# Shaping a minibinder against an anti-sigma factor antagonist

The target is an anti-sigma factor antagonist from Actinoplanes, possibly one domain of the full protein. The site spans a helix near its C-terminus, the loop leading into it and neighboring strands. All structures and binding effects here are predicted by computer, not measured at the bench.

Target sequence: MEVVQDRVGDEGYAADSTRITVHAMGGASVVRIIGDLDLAVADRLRTTLEPAIARCPWVIVDLGRAGAVDSVGLGVLVAARQAARRKDGDVLLAATPPFVTSVLRAARLDAVFTTFDTVPRAITFALARG

Starting 76-residue minibinder: SRPRYYEALYILLEAAEESEELLEEAERLLKEIPKEMKEEMKREVEKQKREVSEFYADDPDTLREYEVAEELLARA

Computed backbone of the complex, before any changes:
Amino acid sequence: MEVVQDRVGDEGYAADSTRITVHAMGGASVVRIIGDLDLAVADRLRTTLEPAIARCPWVIVDLGRAGAVDSVGLGVLVAARQAARRKDGDVLLAATPPFVTSVLRAARLDAVFTTFDTVPRAITFALARG
Amino acid sequence: SRPRYYEALYILLEAAEESEELLEEAERLLKEIPKEMKEEMKREVEKQKREVSEFYADDPDTLREYEVAEELLARA
């Protein structure tokens, strides 16, 4: 099991309260996002996803506790997916709140990502393909 | 290689938190699959739950999905 600590900081600007945690398991990694997915967290998310994809190209992003998602945050997820697809894996979205689903649809990314209502289903999907 | 039971397991997990209709479908599926496959599914559910239990200790709903799946497999 591998857990990456969130960036420590309590500032009134982009330091954000979003937590990103990671668990590496056999055949996949699970990344939990708790809070907004925007410019403030973009670098942390990218530096979390890149090593996870390098380790194993199946990555599950748990959005169950995600807050607002903007185009910068979506861009990080898209880039990560492209990287995972180049290694014959994928970035899967799990527990996607209806608001996030609407944002994906508005950005025309709803057909790009494979989404799951729950994390266990996403894990099982990844393991079936890995 | 990809184990045969993953598709059945996906359906079972889907049923674990959803509706009476999905639970009924899962129960029908479990009656039709071989005992050895059910045992493989039990082992996989236990393994996944064990691997994520600490990571999801603050989210009992995620862990409960595994627990319901375990119950369904035990009844079959």

The target's helix offers Pro120, Thr124, Leu127 and Ala128 for packing, along with the positive Arg121. Its strands present His23, Met25, Val30, Arg32 and Asp62.

Each candidate is compared with the parent sequence, the best design so far. Replacements are always in the binder, and the residues they contact belong to the target.

## The binder's loop and the target's strands

The first candidate changes glutamate 54 to tryptophan and tyrosine 56 to phenylalanine, which signals a possible loss of predicted affinity. Position 54 has no steady contact either way. In the loop after the binder's third helix, Tyr56 packs against Val30, Arg32, Asp62 and Val119 and hydrogen-bonds to Asp62. Phenylalanine lacks the hydroxyl and loses Asp62, and the pose shifts.

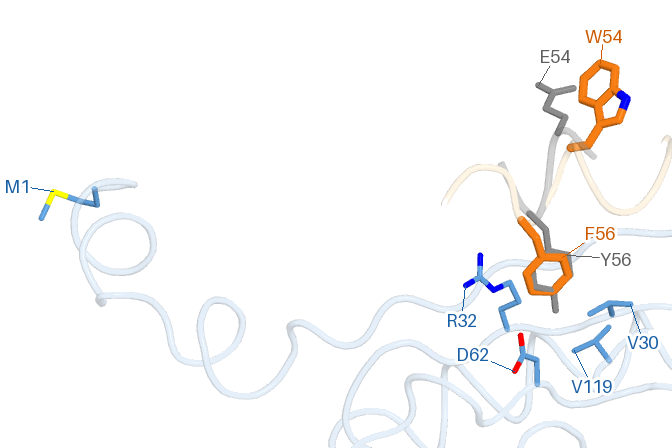
Tyrosine 56 to phenylalanine and glutamate 54 to tryptophan near target Arg32 and Asp62, with old side chains gray, new ones orange and target residues blue. In every panel, a dashed line is a polar contact in that particular model; the description keeps to bonds found in a majority of the models.

Against the parent sequence, phenylalanine 55 to isoleucine with glutamate 65 to valine is predicted to make a poorer binder. Phe55, in the third helix, spreads over Thr21, Val22, His23, Val30 and Arg32, while isoleucine covers His23, Met25 and Arg32. In the fourth helix, valine cannot reproduce Glu65's hydrogen bond to Thr118 or salt bridge with Arg121.

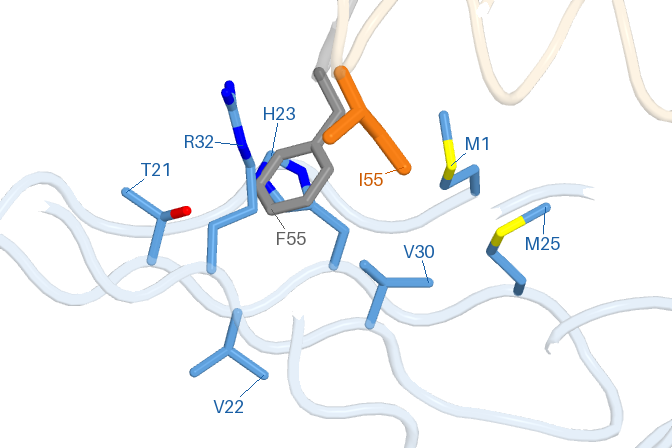
Phenylalanine 55 to isoleucine beside target His23, Met25 and Arg32.

Leucine 13 to glutamate with tyrosine 56 to phenylalanine compares far worse in prediction. Glu13, in the first helix, keeps leucine's packing on Pro120 and adds a hydrogen bond to Thr124, but position 56 again loses Asp62. A charge beside proline may be costly too, though the effects cannot be separated.

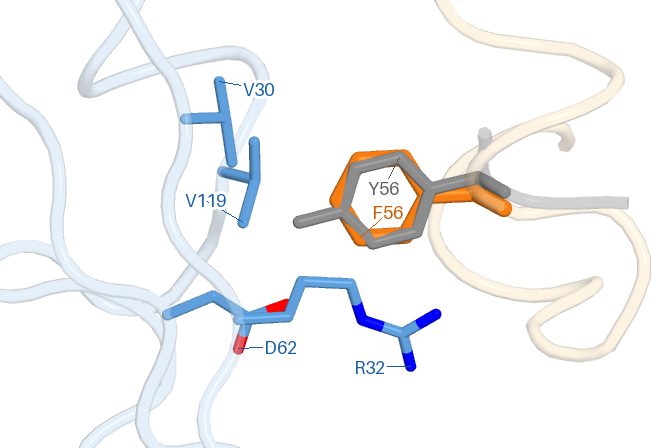
Tyrosine 56 to phenylalanine among target Val30, Arg32, Asp62 and Val119.

Together, glutamate 14 to isoleucine, phenylalanine 55 to glutamate and tyrosine 66 to leucine weaken modelled binding. The binder adopts a different pose: position 14 moves from Arg121 to Arg32, position 66 moves from Pro120 to His23, and Glu55 finds no steady partner. A charge may suit Phe55's largely nonpolar patch poorly.

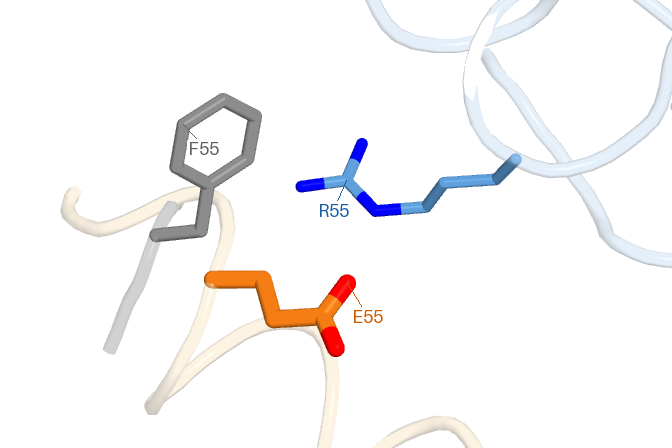
Phenylalanine 55 to glutamate near target Arg55, with the old binder laid onto the new pose.

## Around the target's Pro120

The predicted effect of leucine 13 to glutamine with threonine 62 to isoleucine is that binding gets stronger. Where leucine packs on Pro120, glutamine's neutral amide hydrogen-bonds to that residue's backbone and to Thr124. Ile62, in the fourth helix, extends threonine's packing from Pro120 to Val119. Either could be responsible, and both enter the new parent sequence.

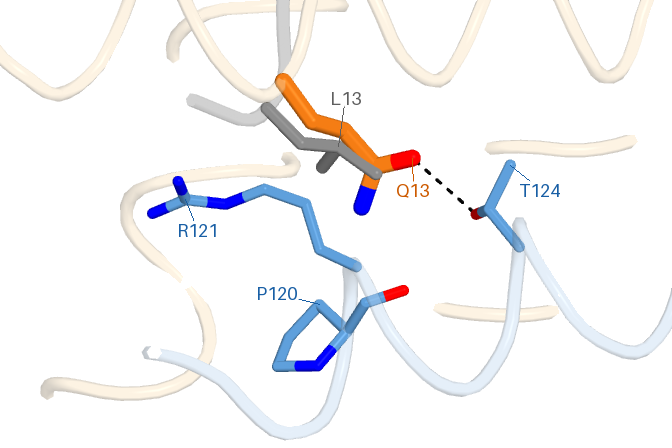
Leucine 13 to glutamine beside target Pro120, Arg121 and Thr124.

With lysine 47 to arginine and glutamate 54 to lysine, predicted binding stays put. Neither original third-helix residue has a steady contact. Arg47 gains a hydrogen bond to Met25's backbone, while Lys54 gains nothing. An extra bond need not pay, and the parent sequence stands.

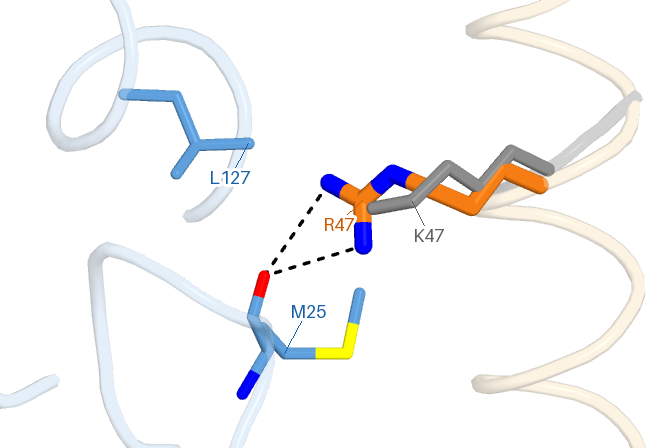
Lysine 47 to arginine near target Met25 and Leu127.

Glutamate 51 to serine with glutamate 65 to phenylalanine points to a large drop in predicted affinity. Position 51, in the third helix, trades packing on Met25 for hydrogen bonds to His23. Phe65 rests on Pro120 but gives up Thr118 and the Arg121 salt bridge, and binder Gln13 loses its hydrogen bonds. As with valine, a nonpolar side chain seems ill-suited to glutamate's polar partners.

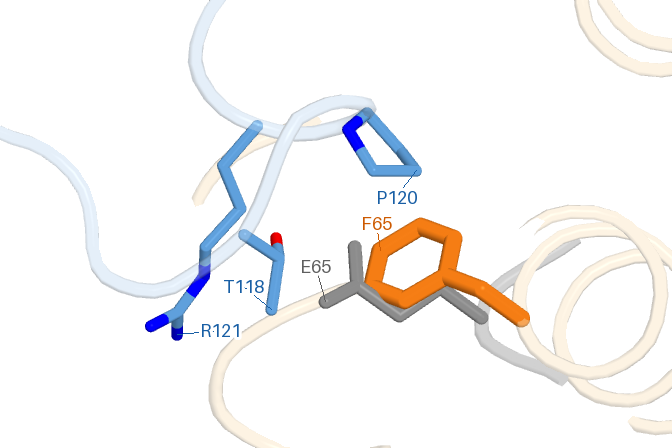
Glutamate 65 to phenylalanine beside target Thr118, Pro120 and Arg121.

Changing tyrosine 6 to glycine, isoleucine 62 to glutamine and tyrosine 66 to valine is predicted to leave a far poorer binder. Tyr6, in the first helix, covers Thr124, Leu127 and Ala128, which glycine only grazes. Gln62 leaves Pro120 for Thr118 and hydrogen-bonds to Val119's backbone, while Val66 stays on Pro120. Losing the Tyr6 ring is a plausible cause, and glycine also tends to destabilize helices.

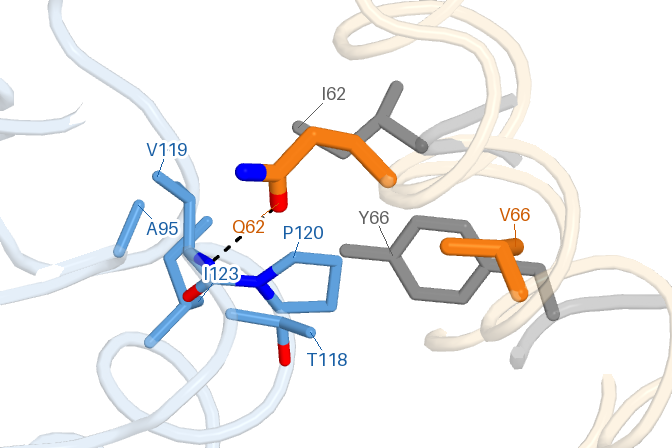
Isoleucine 62 to glutamine and tyrosine 66 to valine near target Thr118, Val119 and Pro120.

## Across the helix and strand surfaces

The candidate with tyrosine 6 to glutamate, glutamate 17 to serine and phenylalanine 55 to aspartate comes out far worse computationally. No reliable pose emerges, so its contacts are unknown. It puts charges in place of the packing rings at 6 and 55 and removes the glutamate through which the first helix forms a salt bridge with Arg121.

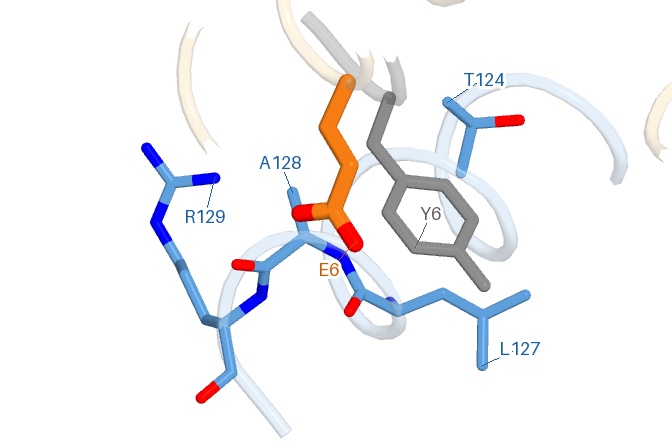
Tyrosine 6 to glutamate near target Thr124, Leu127 and Ala128, with the variant laid onto the earlier design's pose.

Glutamine 13 to leucine, phenylalanine 55 to isoleucine and isoleucine 62 to threonine leave modelled binding about as it is. Leu13 exchanges hydrogen bonds for packing on Pro120 and Arg121, Thr62 loses Val119, and Ile55 lies against Met1, His23, Met25 and Val30. This is simply the starting design with Ile55, yet it matches the improved parent sequence, which is retained. Ile55 therefore seems acceptable, even helpful, implicating Val65 in the second candidate's loss.

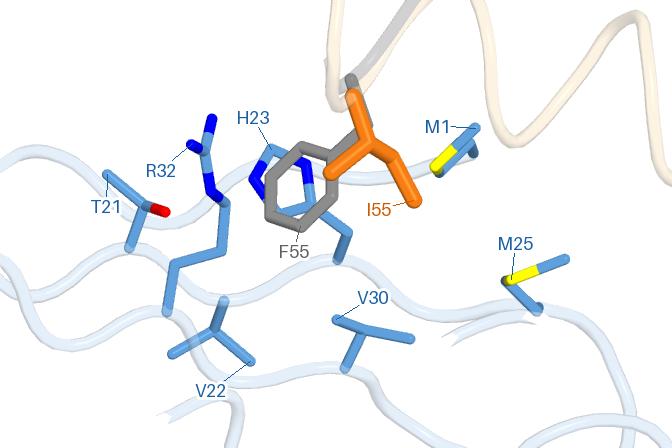
Phenylalanine 55 to isoleucine beside target Met1, His23, Met25 and Val30.

With tyrosine 6 to glycine and isoleucine 62 to threonine, binding is expected to get much weaker. Gly6 makes only a glancing contact with Thr124, and Thr62 keeps Pro120 alone. Since the previous candidate tolerates Thr62, the missing ring is the likelier cause.

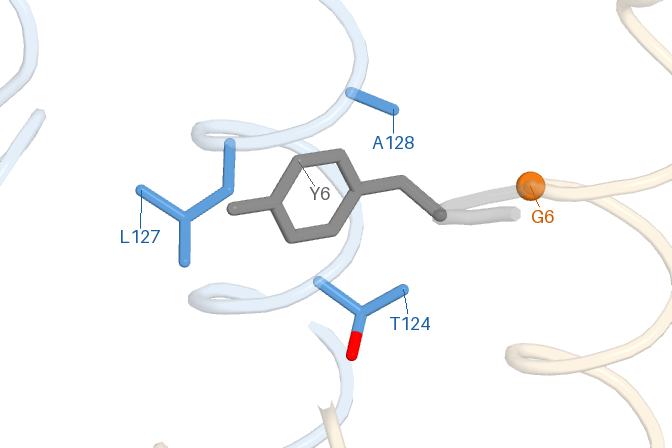
Tyrosine 6 to glycine opposite target Thr124, Leu127 and Ala128.

Under glutamate 17 to lysine, glutamate 51 to leucine and phenylalanine 55 to methionine, predicted binding falls sharply. Leu51 keeps Met25, and Met55 packs on His23, Met25 and Val30. Glu17 pairs with Arg121 while sitting near the like-charged Asp117, and lysine reverses that arrangement. The result suggests that Arg121 is the more valuable partner, although the replacements are not tested separately.

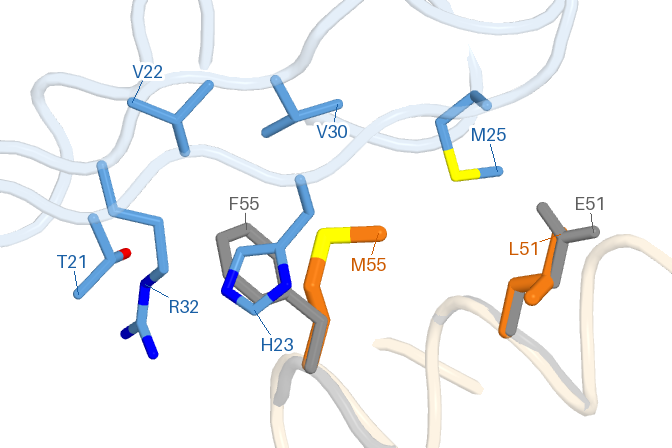
Phenylalanine 55 to methionine and glutamate 51 to leucine near target His23, Met25 and Val30.

Glutamate 17 to arginine, tyrosine 56 to glycine and aspartate 58 to glutamate signal a large loss of predicted affinity. The binder has no dependable placement. The replacements put a positive charge where Arg121 finds its partner, delete the ring that reaches Asp62, and lengthen the loop side chain that forms salt bridges with Arg32 and Arg65. Their individual costs are unknown.

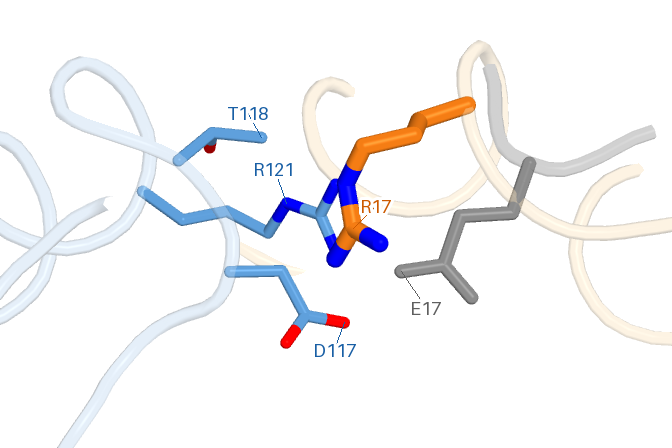
Glutamate 17 to arginine near target Asp117 and Arg121, with the variant laid onto the earlier design's pose.

## Along the target's Thr124

Relative to the parent sequence, glutamate 14 to aspartate with glutamine 48 to valine is predicted to bind far less well. Asp14 turns a faint contact with Arg121 into a salt bridge, but binder Glu17 and Glu65 stop packing on that arginine. In the third helix, Val48 loses glutamine's hydrogen bond to Thr124 and only brushes Met25, Ile123 and Leu127. Valine may be too short here.

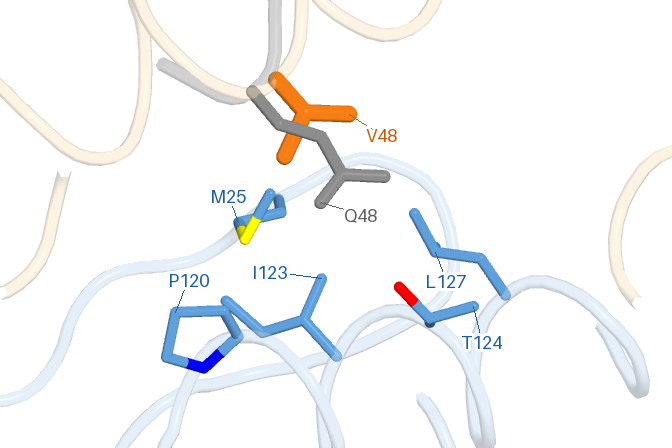
Glutamine 48 to valine near target Ile123, Thr124 and Leu127.

Tyrosine 6 to phenylalanine, tyrosine 10 to glutamate and glutamate 65 to lysine fare far worse in the calculation. Phe6 keeps Leu127 and Ala128 but loses Thr124. Tyr10, in the first helix, packs against Phe116, Arg121, Thr124 and Phe125, whereas glutamate hardly reaches the target. Lys65 still touches Thr118 but cannot form the Arg121 salt bridge. Lost packing and lost charge pairing probably both contribute.

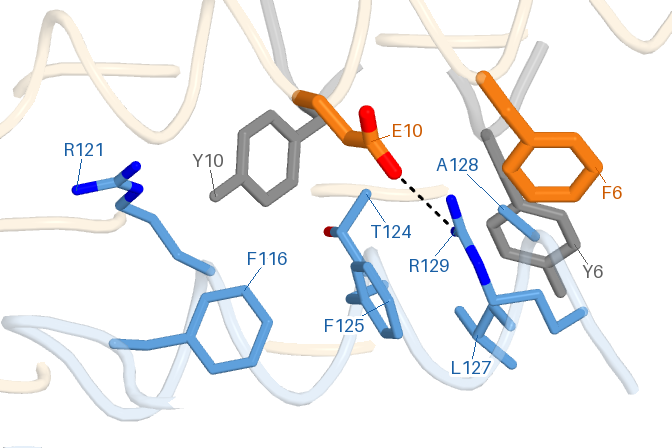
Tyrosine 6 to phenylalanine and tyrosine 10 to glutamate near target Phe116, Thr124 and Leu127.

Tyrosine 6 to asparagine with tyrosine 10 to phenylalanine greatly weakens modelled binding. Asn6 hydrogen-bonds to Leu127's backbone and touches Ala128, but no longer packs on Thr124 or Leu127. Phe10 retains tyrosine's partners except Phe125. The new bond apparently cannot repay the lost coverage.

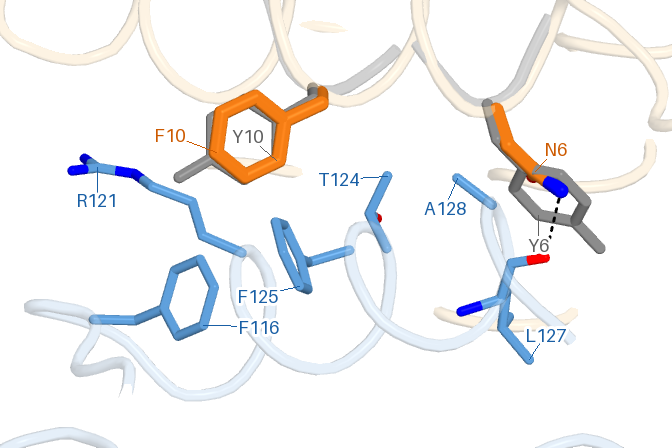
Tyrosine 10 to phenylalanine and tyrosine 6 to asparagine near target Phe125, Leu127 and Ala128.

## The strand patch and the interface rim

The expected result of glutamate 14 to glutamine, phenylalanine 55 to valine and aspartate 58 to tyrosine is that modelled binding gets weaker. Position 14 remains marginal beside Arg121. Val55 packs on a smaller patch, His23 and Met25, and keeps the backbone hydrogen bond to Arg32. Tyr58, being neutral, forfeits the salt bridges with Arg32 and Arg65 and finds no steady contact.

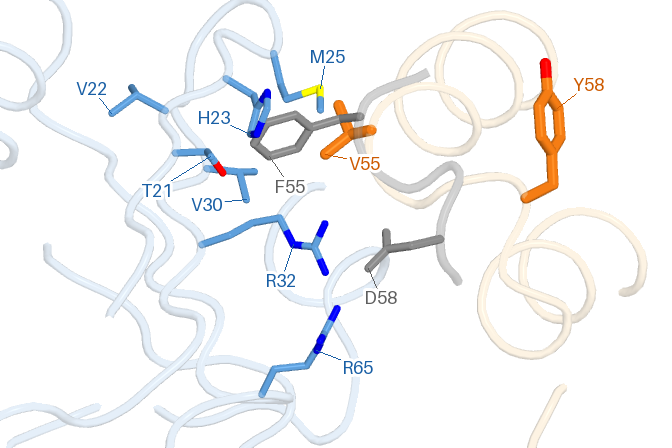
Phenylalanine 55 to valine and aspartate 58 to tyrosine near target His23, Arg32 and Arg65.

With arginine 2 to lysine, glutamate 44 to arginine and phenylalanine 55 to valine, predicted binding goes up. Near the binder's N-terminus, Lys2 gives up packing on Ala128 and Arg129, while third-helix Arg44 loses a faint contact with Leu127. Val55 again sits on His23 and Met25. The contacts do not explain the gain, but Val55's presence makes losing Asp58 the stronger suspect in the previous candidate. All three replacements join the parent sequence.

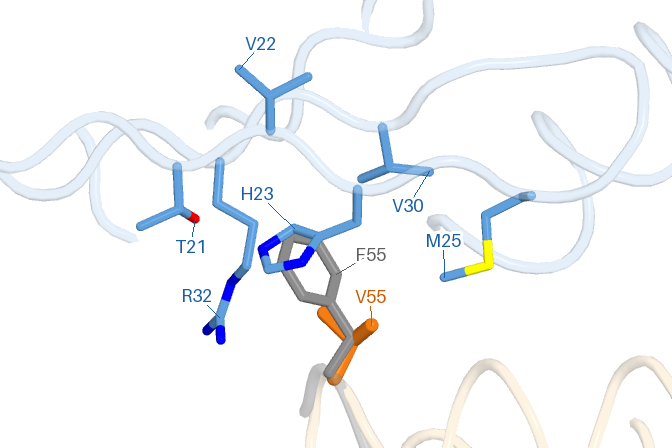
Phenylalanine 55 to valine beside target His23, Met25 and Arg32.

Lysine 2 to arginine with tyrosine 6 to alanine signals a possible loss of predicted affinity. Arg2 regains Ala128 and Arg129 and hydrogen-bonds to Ala128's backbone. Ala6 touches Leu127 and Ala128 but misses Thr124, again suggesting that the tyrosine is hard to replace. The parent sequence stands.

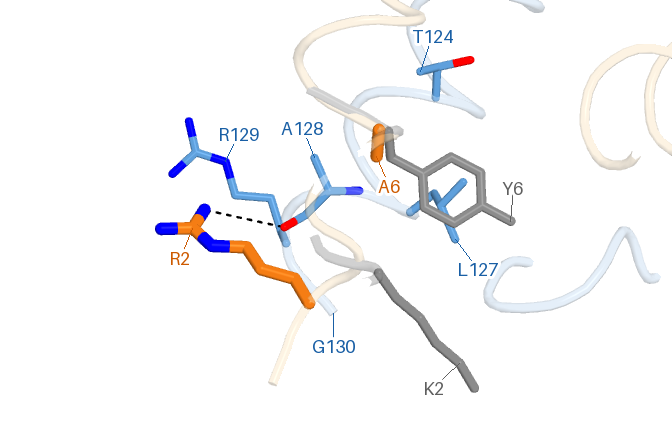
Tyrosine 6 to alanine and lysine 2 to arginine near target Thr124, Leu127 and Ala128.

## The whole interface

The best design carries arginine 2 to lysine, leucine 13 to glutamine, glutamate 44 to arginine, phenylalanine 55 to valine and threonine 62 to isoleucine. It is predicted to bind far better than the starting design, with a confidently modelled interface.

Final sequence: SKPRYYEALYILQEAAEESEELLEEAERLLKEIPKEMKEEMKRRVEKQKREVSEVYADDPDILREYEVAEELLARA

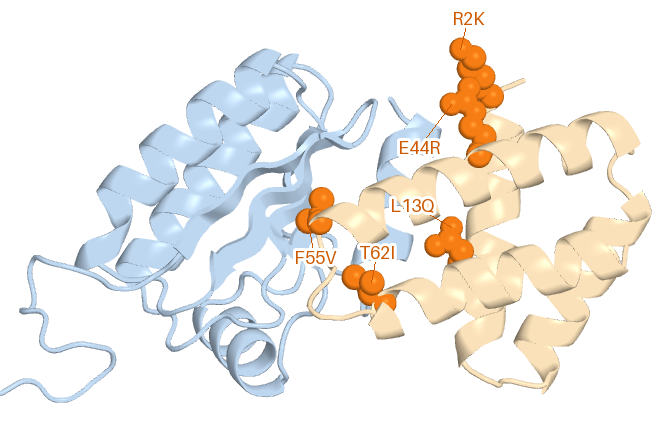
The final complex, with the target pale blue, the binder pale orange and side chains that differ from the start as orange spheres.

Because the replacements come in groups, each position's preference is an inference. Along the target's helix, the predictions favor broad coverage by binder Tyr6 and Tyr10. Neutral, polar Gln13 suits the Pro120 backbone and Thr124, although leucine is workable. Binder Gln48 reaches Leu127, while Ile62 and Tyr66 pack on Pro120.

They also favor acidic partners for the target's arginines: Glu17 and Glu65 for Arg121, and Asp58 for Arg32 and Arg65. On the strands, binder Tyr56 supplies a ring for packing and a hydroxyl for target Asp62. Position 55 suits a branched nonpolar residue, valine or isoleucine, against His23 and Met25.

The predictions argue against shrinking the tyrosines at 6, 10 and 56, putting a charge at 55, or neutralizing or reversing the acids at 17, 58 and 65. A new hydrogen bond or salt bridge seldom appears to compensate for losing those contacts.